Researcher: The surface this binder covers is one helical face and the neighbouring loops of a helix-turn-helix protein from Jatrophihabitans.

The target sequence is: MQMRVRDLAALTAYVRLLGVSQRRLAGDAGVGHATVNHLLSGRRRHCSAETAAAIERALGCPSGLFFEPVDPVEARVLATRRVTR

The starting minibinder, our first incumbent, is: EEIEEIRALLRFFARHRSRIFSGSGTPPHPTGEPTGEFRAFIRVFNRIIRRFRRRRKEAPFRPLVDRLESALRAIRRRQ

Predicted starting complex, target first:
């Protein structure tokens, strides 16, 4: 299933206030450093449920706090409409 | 800047208070009992508070401390 960042500003603020580097967060979560970087920068809006859960576990926050599920149909519609820039 | 980021985080936590207390999206516990995930979350925030206490000039972070102390007080009331 696809997940998306619920509030990017909140997520980035939380990570910054913890003082954990993106490299350490990626290592703790068992995910690629590029994945963490792109999610925290907003370059990537979506990730797998497994990735979202791993990141939240590494952050020490309740599951589902920073990531929310995206319906595959809605993800396609949103991606299409959000490309217009 | 950092102050605006903390205010954004505080608003986000207020908006999602039920998720903080419930954790995994299950119904809220009776009478507001905190989950184990909530207690872990509070430990992380204590680490943040300790870091900012050493930076006395940044007193604007005190509202975050107050919210965490209130959450910790609620946990202790169940003891």
């Amino acid at each position: 299933m696809q997940m998306r960042v619920r509030d990017l500003a909140a997520l980035t603020a939380y990570v910054r206030l913890l003082g954990v580097s993106q490299r350490r967060l990626a290592g703790d979560a068992g995910v690629g450093h590029a994945t963490v970087n792109h999610l925290l920068s907003g370059r990537r809006r979506h990730c797998s449920a497994e990735t979202a859960a791993a990141i939240e576990r590494a952050l020490g926050c309740p599951s589902g706090l920073f990531f929310e599920p995206v319906d595959p149909v809605e993800a396609r519609v949103l991606a299409t409409r959000r490309v217009t820039r | 800047e950092e102050i605006e980021e903390i205010r954004a985080l505080l608003r986000f936590f207020a908006r999602h208070r039920s998720r903080i207390f419930s954790g995994s999206g299950t119904p809220p516990h009776p009478t507001g009992e905190p989950t184990g995930e909530f207690r872990a979350f509070i430990r992380v925030f204590n680490r943040i508070i300790r870091r900012f206490r050493r930076r006395r000039k940044e007193a604007p972070f005190r509202p975050l401390v107050d919210r965490l102390e209130s959450a910790l007080r609620a946990i202790r009331r169940r003891q």

Modeller: Every structure and outcome here is computed, with nothing measured in a lab. The starting design has no reliably predicted placement on the target.

Researcher: Is a candidate with E5L and F12M, both in binder helix 1, predicted to bind better, worse or the same?

Modeller: Worse. One swap removes a charge and the other an aromatic ring, but neither design docks convincingly, so contacts can't explain the drop.

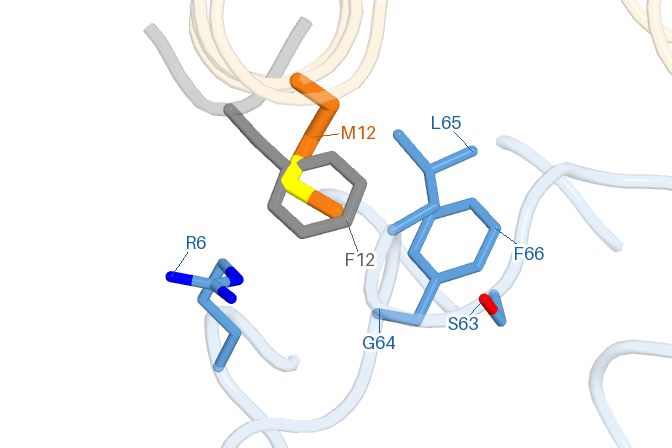
F12M near target R6, L65 and F66, with the old binder laid onto the new pose (old side chain gray, new orange, target residues blue). Here and below, any dashes link polar atoms that lie close in one sampled model; the text follows the consensus of the predictions, so the two can differ.

Researcher: Any predicted binding penalty from F12L with R19Q, in the same helix?

Modeller: Yes, a penalty, and the placement stays uncertain. Both candidates give up F12, which hints that its ring matters, though each carries another swap.

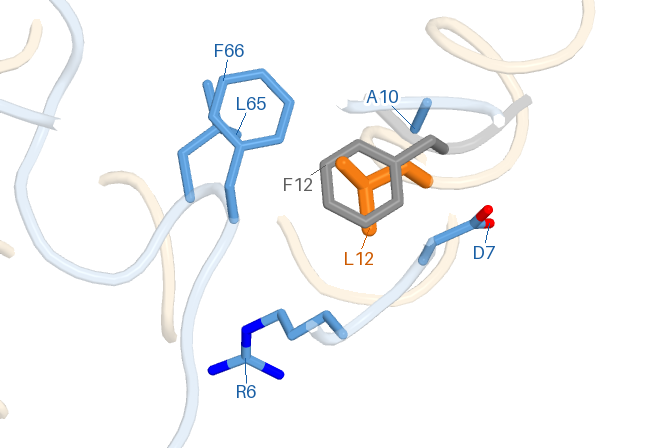
F12L with target R6, D7, A10, L65 and F66.

Researcher: What happens to binding with E5D and, in helix 3, P63R?

Modeller: It probably improves, making this the incumbent. A defined pose appears, with D5 lying against target A13 and L17 and forming a salt bridge to target R16. The shorter acid may suit that spot. R63 makes no lasting contact, but could act through the binder's fold.

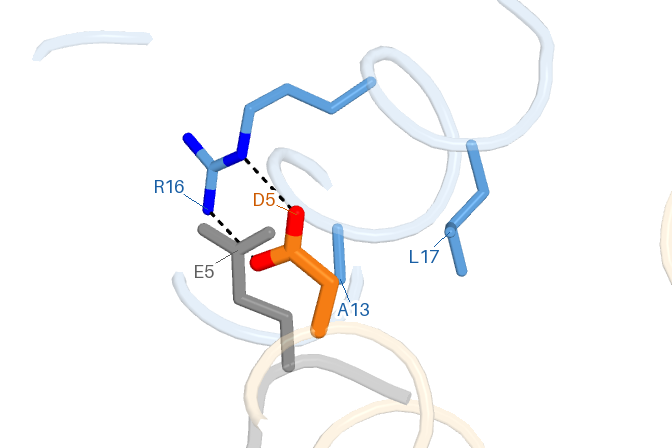
E5D with target A13, R16 and L17.

Researcher: How does the prediction for I6V, A8D, L9F and R19H, all in helix 1, compare with the incumbent?

Modeller: Far worse, with no dependable pose. In the incumbent, I6 meets target L17, A8 grazes target A9 and A13, L9 rests on target Y14 and L17, and R19 sits against the similarly charged target R6. Adding charge and bulk along a mostly nonpolar patch may spoil the fit.

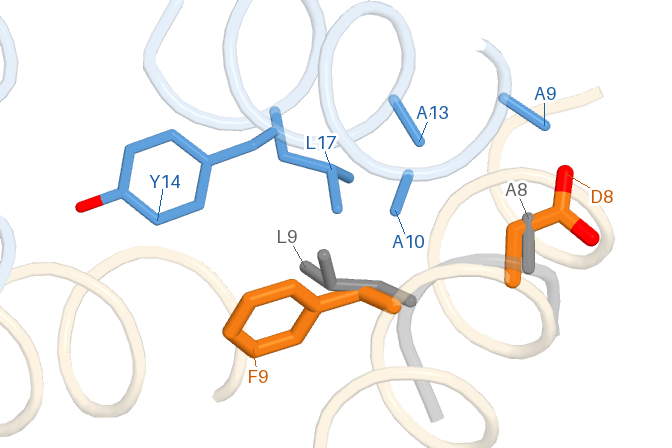
L9F and A8D with target A9, A10, A13, Y14 and L17.

Researcher: Is a penalty expected from H16Y and I20V in helix 1, plus E37R and R55Q in helix 2?

Modeller: None; it's a predicted bonus, and all four carry forward. Y16 leans on target R6 as histidine did, while V20 only brushes target L65, where isoleucine made fuller contact. Position 37 trades a hydrogen bond to target S63 for one to the backbone of target C61. Position 55 stays off the interface. Binder R47 also takes over R51's hydrogen bond to the target L17 backbone. No single swap can claim the gain.

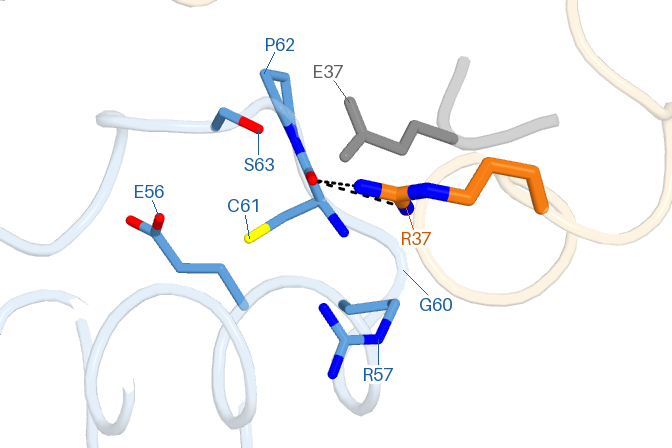
E37R with target E56, R57, C61 and S63.

Researcher: What do A8V and L9Q do to binding?

Modeller: It probably deteriorates sharply. A8 touches target A9 in the incumbent, and L9 nestles among target A10, A13 and Y14. The candidate docks differently, with neither replacement engaged. A polar amide plausibly suits that greasy site poorly.

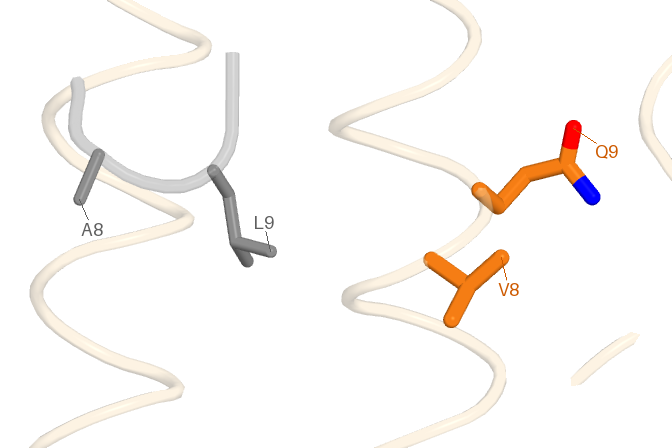
L9Q and A8V, with the old binder laid onto the new pose and no target residue near enough to draw.

Researcher: Is L9Y with V44Y, in helix 2, predicted to be better, worse or level?

Modeller: Far worse, and the docking becomes uncertain. The incumbent's V44 touches target Y14 and L18, so both swaps put large, hydroxyl-bearing rings where aliphatic side chains meet target Y14. Crowding or a buried hydroxyl could be responsible.

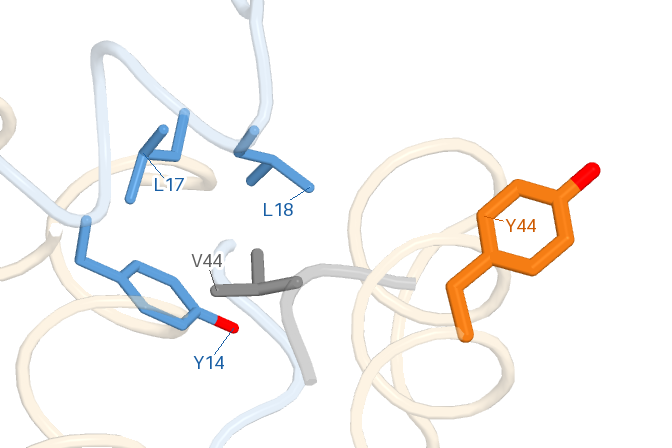
V44Y near target Y14, L17 and L18, with the variant laid onto the earlier pose.

Researcher: Any predicted cost from F12Y, R19L, V20W and F38H?

Modeller: Yes, a large one. The pose changes, and none of the new residues holds a contact. The incumbent's F12 fits among target R6, D7, A10, L65 and F66, where an extra hydroxyl may be unwelcome. R19's contact with target R6 also goes, as do the light touches of V20 on target L65 and F38 on target G60 and C61.

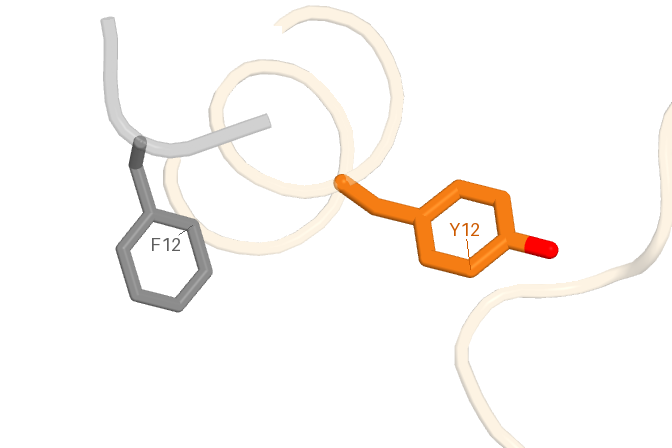
F12Y, with the old binder laid onto the new pose and no target residue within drawing range.

Researcher: How does binding respond to E2F, R19Q, H29K and F41N?

Modeller: It probably falls steeply, and no clear pose survives. In the incumbent, E2 touches target L17, R19 meets target R6, and loop residue H29 has no stable partner. F41, in helix 2, bridges target Y14, C61, P62 and L65. Asparagine is small and polar for that job, making it my main suspect.

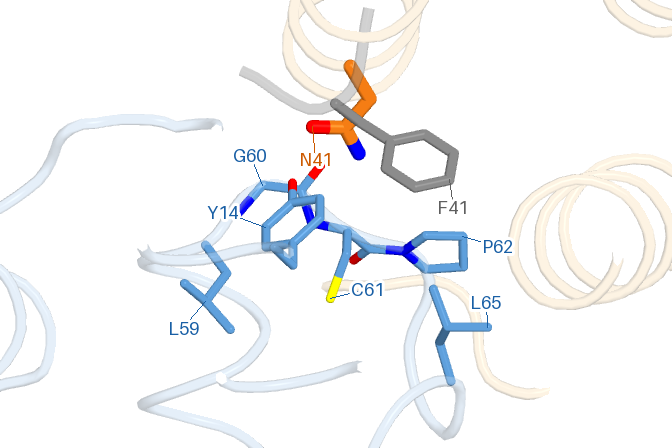
F41N near target Y14, C61, P62 and L65, with the variant laid onto the earlier pose.

Researcher: Better, worse or the same with S22A and F41K?

Modeller: Far worse in the prediction, again without a settled pose. Loop residue S22 has no regular target contact to lose, whereas lysine replaces F41's ring with a charge in a hydrophobic site. That strengthens the case for F41 without isolating it.

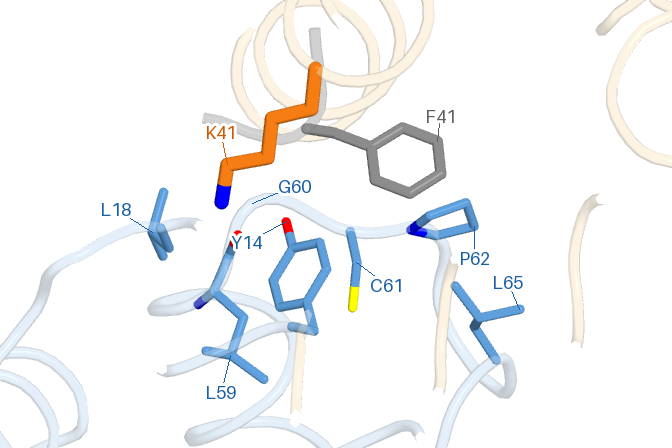
F41K near target Y14, C61, P62 and L65, with the variant laid onto the earlier pose.

Researcher: Would you expect a penalty from Y16F, R19S, H29R and V44F?

Modeller: Yes, a heavy one. Positions 16 and 19 let go of target R6, and 29 stays unengaged. As the pose shifts, F44 keeps target Y14 but exchanges L18 for C61, P62, L65 and F66, while binder E2, D5 and I6 leave target L17. Its broader contact may not make up for helix 1 slipping.

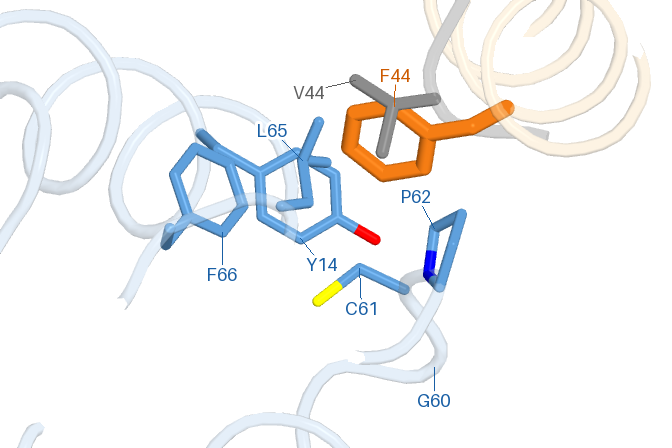
V44F near target Y14, C61, P62, L65 and F66, with the old binder laid onto the new pose.

Researcher: What happens to binding when V44F comes with R47D?

Modeller: It probably improves greatly, and this becomes the incumbent. F44 keeps valine's contacts with target Y14 and L18 and adds L17, which position 47 releases on becoming aspartate. Binder Y16 gains a hydrogen bond to the target R6 backbone, and binder R19 leaves that like-charged residue. The ring may fill space the arginine vacates, though neither swap is tested alone. Evidently F44's effect depends on its company.

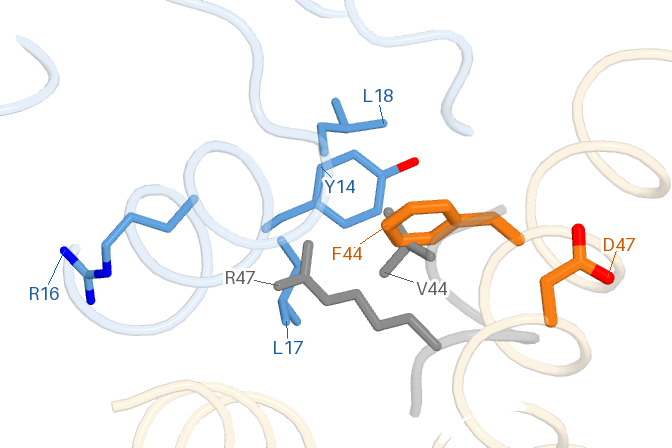
V44F and R47D with target Y14, R16, L17 and L18.

Researcher: Where do the predictions put L9V with R37I: above, below or level?

Modeller: Far below, with no trustworthy pose. Valine has less reach than leucine toward target A10, A13 and Y14. Isoleucine cannot make R37's side-chain hydrogen bonds to the backbone of target E56 and C61. Either loss could matter.

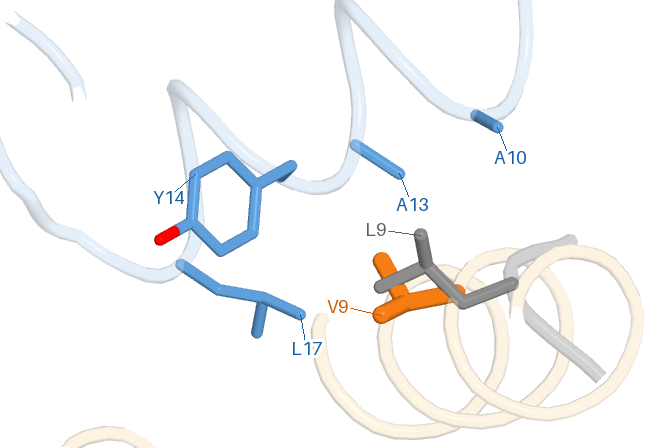
L9V with target A10, A13, Y14 and L17.

Researcher: Any modelled penalty from R67E and R76K, in helix 3?

Modeller: Yes, a large one. Neither position holds onto the target before or after, yet the pose moves, taking binder E2 off target L17 and binder L9 off target Y14. Direct contacts don't explain this.

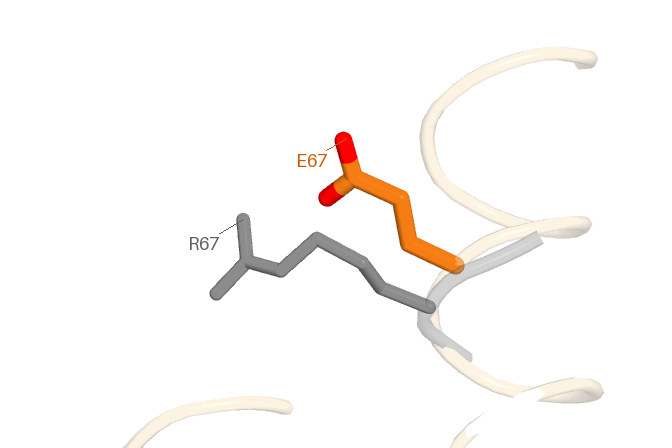
R67E, with no target residue close enough to draw.

Researcher: What becomes of binding with R51K in helix 2 and K57P in the following loop?

Modeller: It probably weakens a great deal. Neither original residue engages the target; K51 now skims target L18, and P57 stays clear. The binder shifts, with F44 reaching target C61, P62 and L65, while Y16 loses its hydrogen bond to target R6. Proline might constrain the loop, but that is speculation.

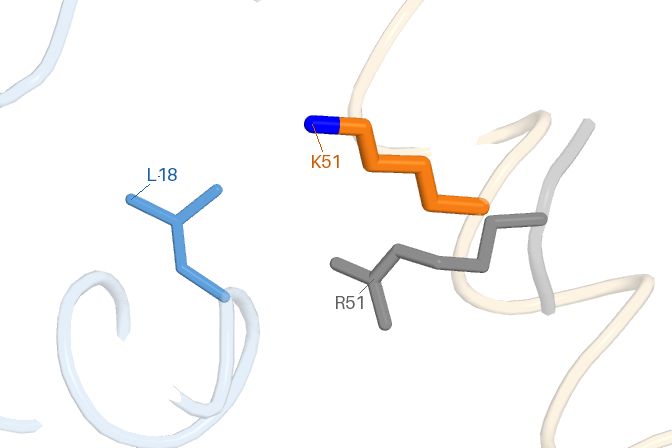
R51K near target L18, with the old binder laid onto the new pose.

Researcher: Is A14I in helix 1 with G36E in helix 2 predicted to be better, worse or the same?

Modeller: Far worse. Neither position contacts the target consistently in either design, so the cause is unclear. F44 again moves onto the target's P62 loop, and binder E2 and D5 leave target L17.

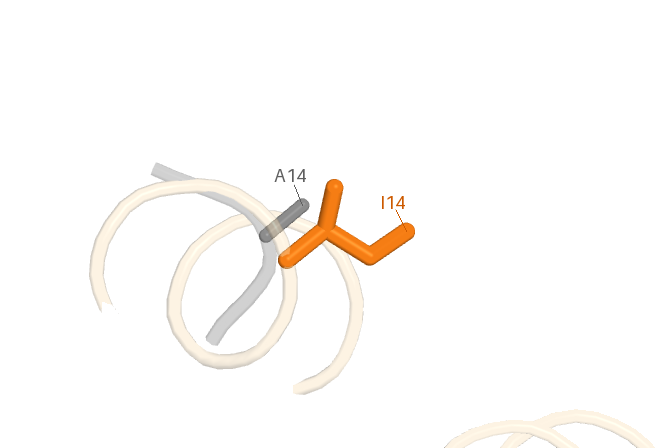
A14I, with no target residue lying near enough to draw.

Researcher: Which design comes out best overall?

Modeller: The candidate combining V44F with R47D, which also inherits E5D, H16Y, I20V, E37R, R55Q and P63R. Its modelled interface is confident, and its predicted binding is far better than the start's.

Its sequence is: EEIEDIRALLRFFARYRSRVFSGSGTPPHPTGEPTGRFRAFIRFFNDIIRRFRRQRKEAPFRRLVDRLESALRAIRRRQ

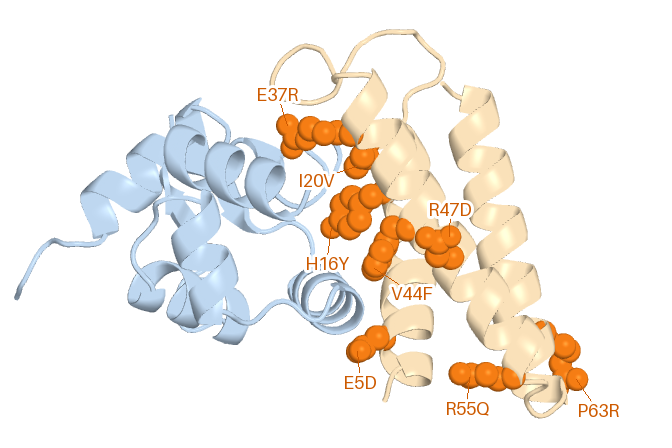
The final complex, with the target pale blue, the binder pale orange and side chains that differ from the start as orange spheres.

Researcher: So what does this target want from a binder?

Modeller: The predictions favor a hydrophobic core built by two binder helices: leucine at 9 against target A10, A13 and Y14; phenylalanine at 12 against target A10, L65 and F66; and phenylalanines at 41 and 44 around target Y14, the latter alongside aspartate at 47.

At the rim they favor polar partners: aspartate at 5 for target R16, tyrosine at 16 for the target R6 backbone, arginine at 37 for the target E56 and C61 backbone, and glutamate at 33 for target S63.

Although the evidence comes from combined swaps, they argue against polar replacements at 9, 12 and 41, resizing L9, and losing F12's ring. Avoid assuming that positions outside the interface are free to change, since swaps there can accompany a shifted pose and much weaker predicted binding.